# Antibody variants against a CopY family transcriptional regulator

The antibody Fv studied here covers a surface of a CopY family transcriptional regulator where helices lie beside a loop and its flanking strands. The patch mixes charged and aromatic side chains with exposed backbone.

Target sequence: MASMADTQLNRALNHLGPLEGRIMRVVWEHRVEEPFSVRSVLARMPDLAYTTVMTTLARLADKGILTFTAATGRQPYRYRAAMTAGQFLIWSSRRDAQRMVERYGDLALAAFADRLDHLTAEQRERLQKLIDS

Starting design: VH: QVQLVQSGAEVKKPGASVKVSCKASGYTFTVYDMEWVRQAPRQGLEWMGEILPRNGNTRLNQKFKDRVTMTRDTSTSTVYMELSSLRSEDTAVYYCARDSRSKGFDYWGQGTLVTVSS VL: DIVMTQTPLSLSVTPGQPASISCRSSQSLVSDEGENLLYWYLHKPGQPPQLLIYEASNRDSGVPDRFSGSGSGTDFTLKISRVEAEDVGVYYCMQMVETPATFGGGTKVEIK

Predicted starting complex, target first:
């Protein structure tokens, strides 16, 4: 049976492309030391080309999932996770809800309200804890 | 099909400024840094500086720091290099080049001749 | 600034014969990750410079295997096993370990 942390990780990874998810699993599971470089990732995934990893890390940084610094001179960029898998999942969920409301207007709000009306007592308690946290 | 297409040749008088453009295509503009290199007649290659298109930060060769400005427009995938207070010694072909950081300057623009004469 | 010294300044080579170009740097070109940040370019008349070798020893895509790079630290060599007419031009080494990036003075290769 998967832990709650493993479930959150898997859900977060579902919001990423396949290669992005593969990389962020390694990063969020701390299987690469931070700060890390393209070559740090290649050591864990030797089947990938350098430019493939470089492009993917840049895209993750553009999305705000990673941060990076350029070292003195022209040394490789050094990356860190900007947020945890849980934080990313929360941020993504809020963005997707916002997008649904923008796309469908009041129909999206009505659909969300309908779902709230069908929660079990346990589900309502969990939701309340998420709201209070 | 990476391409870097530069603006056309310029003729300027001493003291004027020149702004050279470099339009990138065939790759994700914000992933690669952009470098500027020039070559005066019968001389070697000289690095002028670089711009990071993601954030617009630059690193400039101190030789040019007071006279060179580099900017970018991410909506058109274009970088610009402006050289002010032109002197006859600034007559050169100016190149933009993409920097992969692993392979160095792997794709170059066609070059822009800037001629500075009275 | 890191000074890059190329020798010789020019070569006149009989077609099919080897050529060797030396590049020496005033400081080590080794990165934090252990790579030699040394690059070789060929500048043919009427064309922009063309990357040949990156990180001292790796050929760029499409570069013929008669070109090879070697060396480490401060001492680097570009070899052409059999010079062809299309290899004529000026060869430059470049360092990228610190700002400003700097080029060697160039080595002109001609066919006899």
């Amino acid at each position: 049976m998967a832990s709650m942390a493993d479930t959150q990780l898997n859900r977060a990874l579902n919001h990423l492309g396949p290669l992005e998810g593969r990389i962020m699993r390694v990063v969020w599971e701390h299987r690469v030391e931070e700060p890390f470089s393209v070559r740090s990732v290649l050591a864990r995934m030797p089947d990938l080309a350098y430019t493939t990893v470089m492009t993917t890390l840049a895209r993750l940084a553009d999305k705000g999932i990673l941060t990076f610094t350029a070292a003195t001179g022209r040394q490789p960029y050094r990356y860190r996770a900007a947020m945890t898998a849980g934080q990313f999942l929360i941020w993504s969920s809020r963005r997707d809800a916002q997008r649904m409301v923008e796309r469908y207007g009041d129909l999206a709000l009505a659909a969300f309200a309908d779902r709230l009306d069908h929660l079990t007592a346990e589900q309502r308690e969990r939701l309340q804890k998420l709201i209070d946290s | 099909q990476v391409q870097l297409v530069q603006s056309g040749a310029e003729v300027k008088k001493p003291g004027a400024s020149v702004k050279v453009s470099c339009k990138a295509s065939g790759y994700t503009f914000t992933v690669y840094d952009m470098e500027w290199v020039r070559q005066a007649p019968r001389q070697g290659l000289e690095w002028m500086g670089e711009i990071l298109p993601r954030n617009g930060n630059t690193r400039l060769n101190q030789k040019f720091k007071d006279r060179v400005t580099m900017t970018r427009d991410t909506s058109t995938s274009t970088v610009y290099m402006e050289l002010s207070s032109l002197r006859s010694e600034d007559t050169a072909v100016y190149y933009c080049a993409r920097d992969s950081r692993s392979k160095g300057f792997d794709y170059w623009g066609q070059g822009t001749l800037v001629t500075v004469s009275s | 600034d890191i000074v890059m010294t190329q020798t010789p300044l020019s070569l006149s080579v009989t077609p099919g014969q080897p050529a060797s170009i030396s590049c020496r740097s005033s400081q080590s070109l080794v990165s934090d990750e252990g790579e030699n940040l040394l690059y070789w370019y060929l500048h043919k008349p009427g064309q922009p410079p063309q990357l040949l070798i990156y990180e001292a020893s790796n050929r760029d895509s499409g570069v013929p295997d008669r070109f090879s790079g070697s060396g480490s630290g401060t001492d680097f060599t570009l070899k052409i096993s059999r010079v062809e007419a299309e290899d004529v031009g000026v060869y430059y080494c470049m360092q990228m370990v610190e700002t400003p990036a700097t080029f060697g003075g160039g080595t002109k290769v001609e066919i006899k």

All structures and binding effects described here, however plausible, are computed predictions rather than measurements. Binder residues are marked VH or VL, and unmarked residues belong to the target. Numbering runs sequentially along each chain, not by an antibody scheme. Each variant is made from the best design so far and compared with it, and its mutations are kept only where stated.

## Variant 1

Q: VH Ser102 rests against Tyr50, while VL Thr99 grazes Gly73 and Arg74. What follows from mutating VH serine 102 to tyrosine and VL threonine 99 to aspartate?

A: The pair is expected to enhance affinity, and both mutations are kept. VH Tyr102 still lies against Tyr50, and VL Asp99 forms a salt bridge with Arg74. The new charge pair or the broader aromatic surface could be responsible.

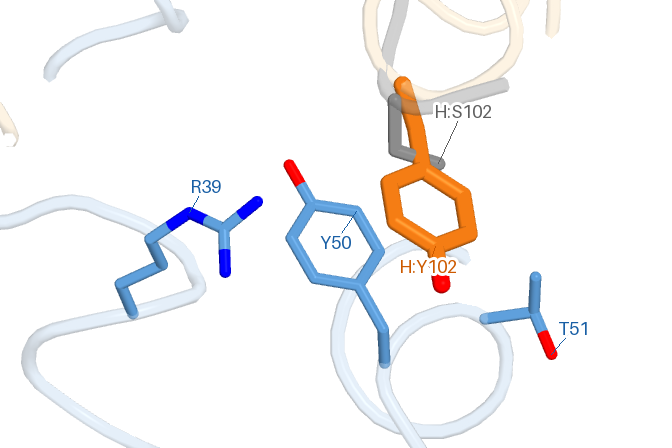
VH serine 102 to tyrosine, with the old side chain gray, the new one orange, and target Arg39, Tyr50 and Thr51 blue. In every panel, a dashed line is a polar contact in that particular model; the description keeps to bonds found in a majority of the models.

## Variant 2

Q: VH Asp33 hydrogen-bonds to Tyr77, and VH Tyr102 contacts Tyr50. What happens with VH aspartate 33 to tyrosine and VH tyrosine 102 to valine?

A: This variant is predicted to bind far worse. The complex cannot be modelled reliably, so there are no contacts to explain the loss.

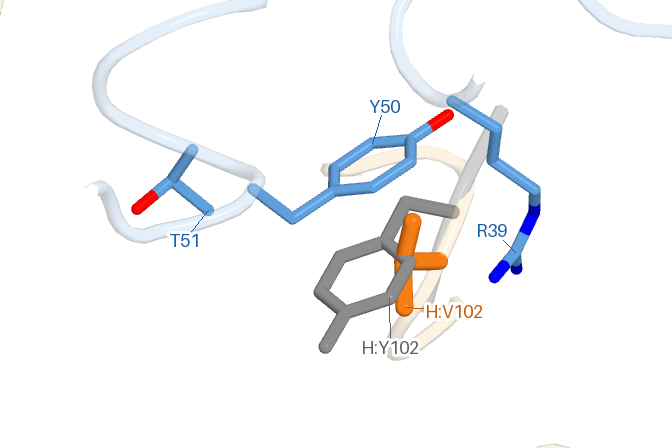
VH tyrosine 102 to valine, near target Arg39, Tyr50 and Thr51.

## Variant 3

Q: VH Tyr32 sits against Met54, and VH Glu50 pairs with Arg74. How do VH tyrosine 32 to alanine and VH glutamate 50 to tyrosine fare?

A: The modelled interaction gets weaker. VH Ala32 makes no lasting contact, and VH Tyr50 touches Arg74 without balancing its charge. Lost packing and the lost salt bridge may both contribute.

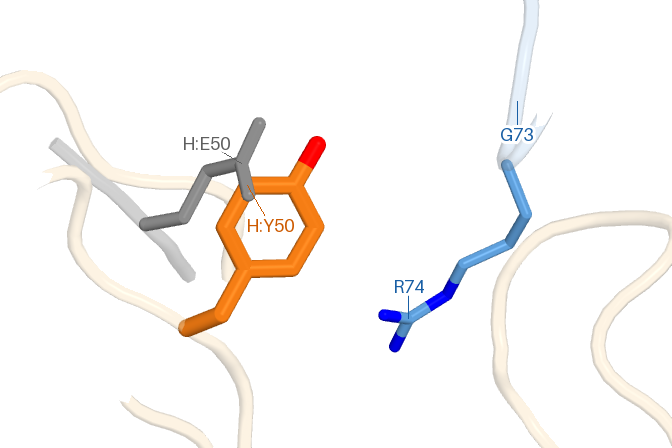
VH glutamate 50 to tyrosine, beside target Gly73 and Arg74.

## Variant 4

Q: VH Asp99 forms a salt bridge with Arg74, and VL Ser31 brushes Gln75. What comes of VH aspartate 99 to glutamate with VL serine 31 to glutamate?

A: The calculation disfavors them. Both glutamates only skim the target, and VL Asp32 loses its salt bridge to Arg78. The longer acid may fit poorly beside Arg74, or extra charge may unsettle the already acidic VL loop.

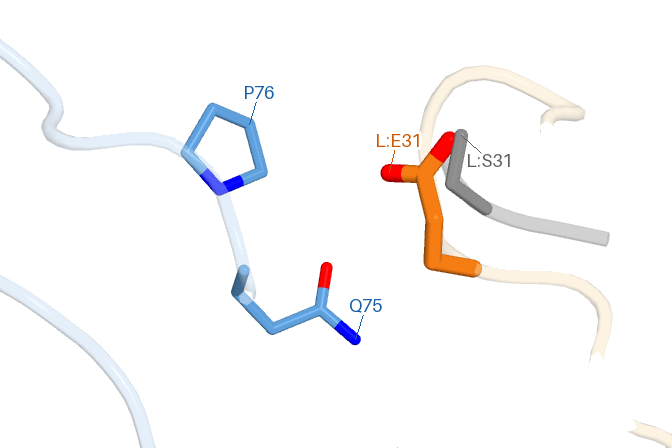
VL serine 31 to glutamate, with target Gln75 and Pro76.

## Variant 5

Q: VH Arg101 bonds to the Gln75 backbone and lies against Tyr77, close to the likewise positive Arg74. VL Glu98 hardly reaches Gly73 and Arg74. What about VH arginine 101 to proline and VL glutamate 98 to aspartate?

A: They are expected to reduce affinity sharply. No dependable binding geometry emerges. Proline cannot donate hydrogen bonds and may distort CDR-H3, although its effect is not isolated here.

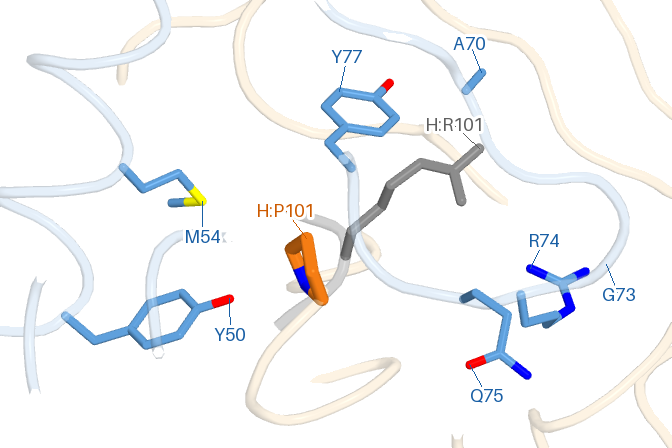
VH arginine 101 to proline, among target residues including Arg74, Gln75 and Tyr77.

## Variant 6

Q: VL Asp32 pairs with Arg78 and bonds through its backbone to Gln75, while VL Glu33 engages Ser37 and Arg39. What results from VL aspartate 32 to histidine and VL glutamate 33 to glycine?

A: Predicted binding is about unchanged. VL His32 keeps the backbone bond, but both positions lose their salt bridges, as does VH Asp99. New contacts from VH Arg101 to Gly73 and Gln75 may compensate.

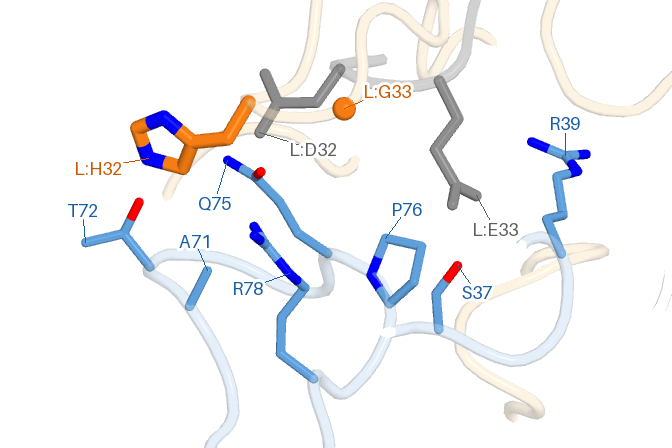
VL aspartate 32 to histidine and glutamate 33 to glycine, near target Ser37, Arg39, Gln75 and Arg78.

## Variant 7

Q: VH Leu52 lightly touches Tyr77, and VH Ser100 rests on Met54. How does the design respond to VH leucine 52 to tyrosine and VH serine 100 to glycine?

A: It is predicted to bind worse. VH Tyr52 reaches Phe68 and Tyr77, but VH Gly100 leaves Met54, and VH Arg101 loses its bond to Gln75. Either the bulkier ring or a more flexible CDR-H3 could displace that arginine.

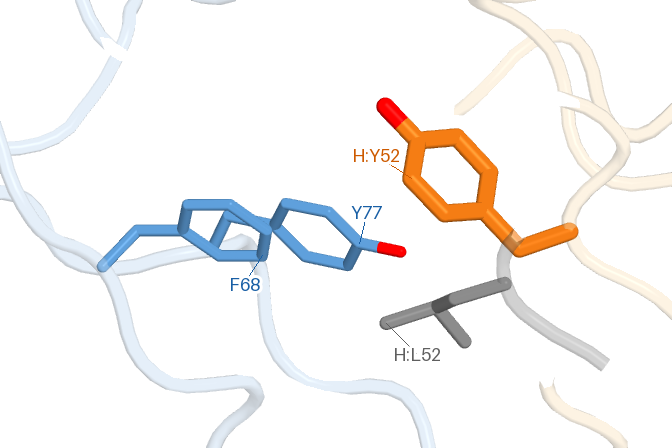
VH leucine 52 to tyrosine, with target Phe68 and Tyr77.

## Variant 8

Q: VH Val31 contacts Thr55. What is the effect of VH valine 31 to isoleucine?

A: The modelled interaction stays about as strong. VH Ile31 also contacts Thr55, so its extra carbon apparently adds little.

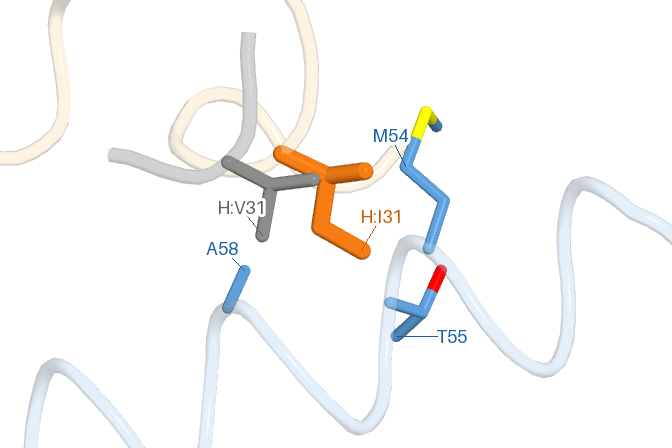
VH valine 31 to isoleucine, beside target Met54, Thr55 and Ala58.

## Variant 9

Q: VH Asp33 bonds to Tyr77, while VH Arg54 pairs with Asp62 and leans on Phe68. What do VH aspartate 33 to glycine and VH arginine 54 to tyrosine do?

A: Together they are expected to reduce affinity. VH Gly33 loses contact, while VH Tyr54 bonds to the Ala61 backbone and touches Asp62 and Phe68. These contacts seem not to repay the lost hydrogen bonds and salt bridge.

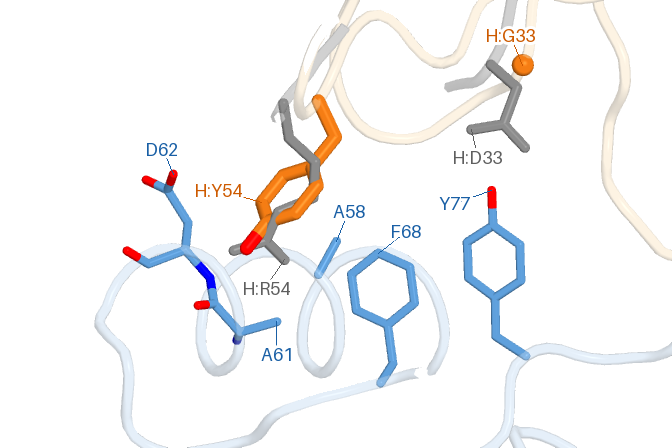
VH arginine 54 to tyrosine and aspartate 33 to glycine, near target Ala61, Asp62, Phe68 and Tyr77.

## Variant 10

Q: VL Ser31 grazes Gln75, and VL Glu33 bonds to Ser37 and pairs with Arg39. What follows from VL serine 31 to glycine and VL glutamate 33 to threonine?

A: The calculation favors this variant, and both mutations carry forward. Neither new residue makes much contact, and VH Asp99 loses its salt bridge. However, VH Arg101 gains contacts with Gly73 and Gln75, and VH Glu50 packs against Arg74. The target loop may sit better, though similar shifts bring no gain in variant 6.

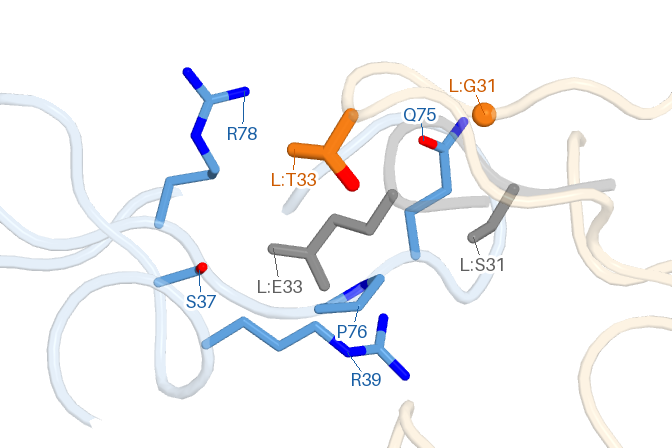
VL glutamate 33 to threonine and serine 31 to glycine, with target Ser37, Arg39, Gln75 and Arg78.

## Variant 11

Q: VH Glu50 and VL Glu55 form salt bridges with Arg74 and Arg39, respectively. How do VH glutamate 50 to tyrosine and VL glutamate 55 to aspartate fare?

A: The modelled interaction weakens. VL Asp55 keeps its bridge, whereas VH Tyr50 offers only packing, and VH Arg59 loses hydrogen bonds to the target backbone. VH Asp33 and VH Asp99 now pair with Arg74, apparently without making up the difference. Together with variant 3, this suggests that glutamate suits VH position 50, though neither variant isolates it.

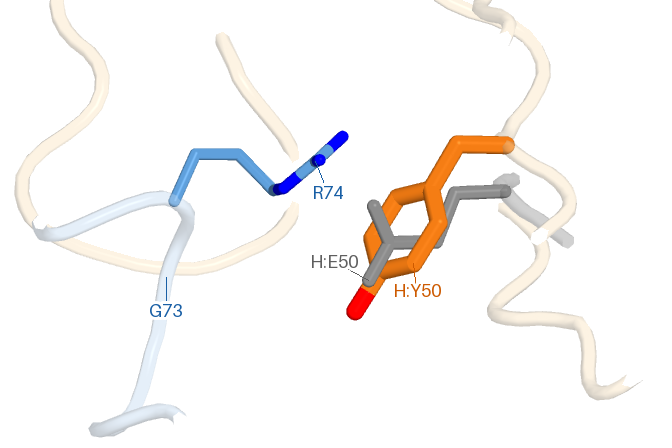
VH glutamate 50 to tyrosine, near target Gly73 and Arg74.

## Variant 12

Q: VL Met96 packs against Arg74, and their backbones share a hydrogen bond. What happens on mutating VL methionine 96 to glycine?

A: The variant is predicted to bind better and becomes the best design so far. The backbone bond survives, VH Glu35 packs against Arg74, and VH Asp99 regains its salt bridge. Removing the methionine side chain probably lets Arg74 settle among the binder's acids.

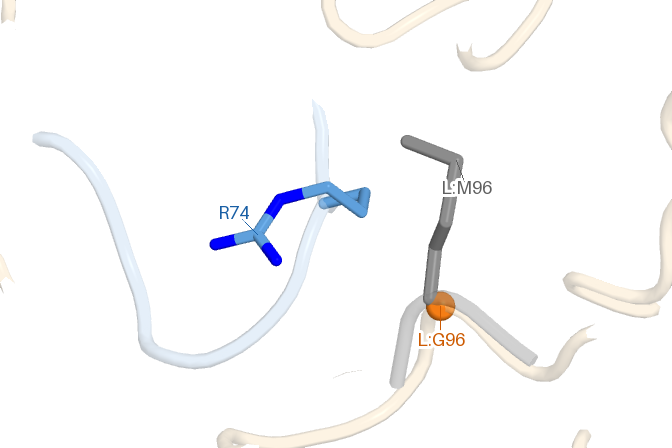
VL methionine 96 to glycine, beside target Arg74.

## Variant 13

Q: VH Val31 touches Met54 and Thr55. VH Arg101 bonds to the backbones of Ala71, Gly73 and Gln75 and lies along Arg74 and Tyr77. What comes of VH valine 31 to methionine with VH arginine 101 to threonine?

A: The calculation strongly disfavors the pair. VH Met31 still meets Thr55, but VH Thr101 scarcely reaches the target. Losing the arginine's hydrogen bonds is the likelier cause, consistent with variant 5, although both variants include a second mutation.

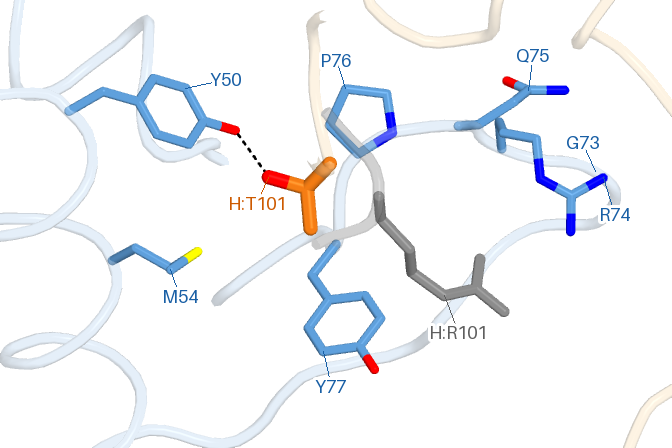
VH arginine 101 to threonine, among target residues including Gly73, Arg74, Gln75 and Tyr77.

## Variant 14

Q: VH Asp33 still hydrogen-bonds to Tyr77. What does VH aspartate 33 to proline do alone?

A: It is expected to reduce affinity. VH Pro33 merely brushes Tyr77, and nearby VH Val31 and VH Glu35 lose some packing. The missing hydrogen bond probably matters, in line with variants 2 and 9, and proline may also strain the loop.

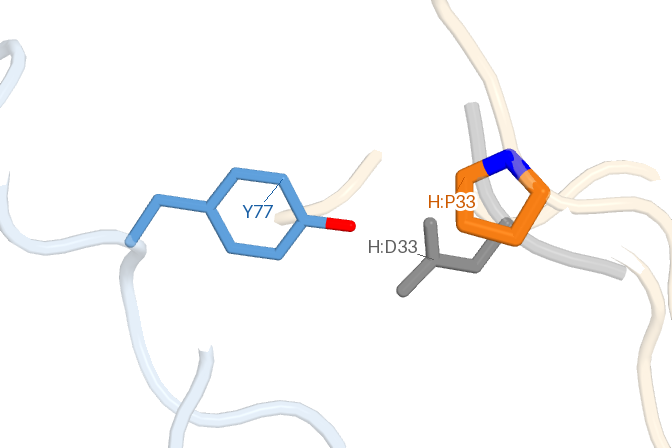
VH aspartate 33 to proline, with target Tyr77.

## Variant 15

Q: VH Glu35 packs and pairs with Arg74, while VL Thr33 skims Pro76 and Arg78. What results from VH glutamate 35 to tyrosine and VL threonine 33 to alanine?

A: The design is predicted to bind worse. Neither new residue holds a contact. Since VL Thr33 has little contact to lose, the missing acid beside Arg74 is the more plausible cause.

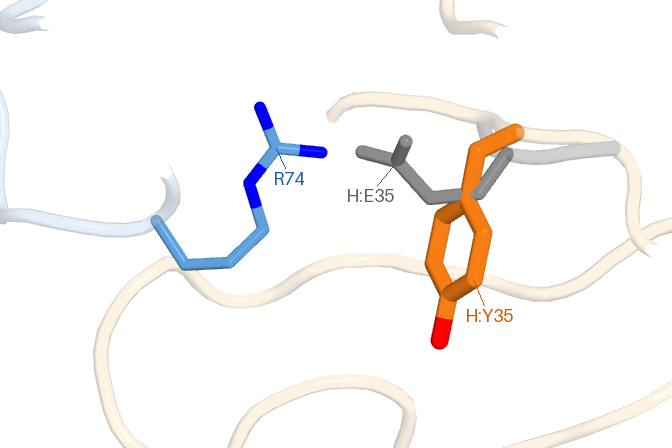
VH glutamate 35 to tyrosine, near target Arg74.

## The final design and what the target wants

Variant 12 is the best overall and is predicted to bind far better than the start, with moderate confidence in its modelled interface. It carries VH Tyr102, VL Gly31, VL Thr33, VL Gly96 and VL Asp99.

Final sequence: VH: QVQLVQSGAEVKKPGASVKVSCKASGYTFTVYDMEWVRQAPRQGLEWMGEILPRNGNTRLNQKFKDRVTMTRDTSTSTVYMELSSLRSEDTAVYYCARDSRYKGFDYWGQGTLVTVSS VL: DIVMTQTPLSLSVTPGQPASISCRSSQSLVGDTGENLLYWYLHKPGQPPQLLIYEASNRDSGVPDRFSGSGSGTDFTLKISRVEAEDVGVYYCMQGVEDPATFGGGTKVEIK

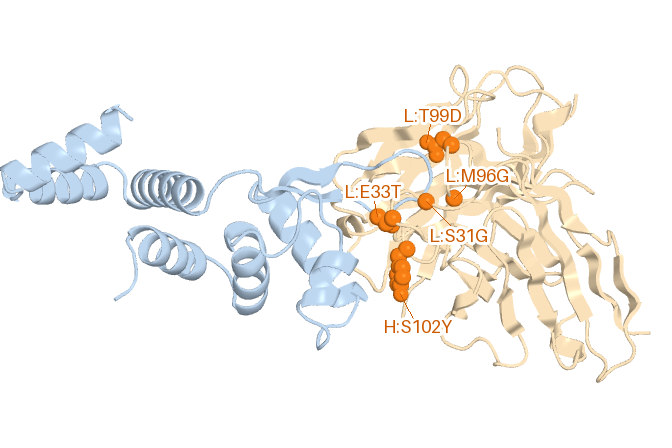
The whole final complex, with the target pale blue, the binder pale orange and side chains that differ from the start as orange spheres.

The predictions favor a roomy acidic pocket for target Arg74, formed by VH Glu35, VH Glu50, VH Asp99 and VL Asp99, with glycine at VL position 96. They also favor a long hydrogen-bond donor, VH Arg101, along the target loop's backbone, and a short acceptor, VH Asp33, facing Tyr77.

On the helices, the favored design sets VH Tyr32 against Met54, VH Tyr102 against Tyr50 and VH Arg54 opposite Asp62, though none is tested alone. VL Glu35 and VL Glu55 pair with Arg39. Acids at VL positions 32 and 33 appear dispensable, and VH position 31 accepts valine or isoleucine.

The calculations argue against replacing the pocket's acids with aromatic rings, putting proline or threonine at VH position 101, and trading well-placed polar contacts for bulk.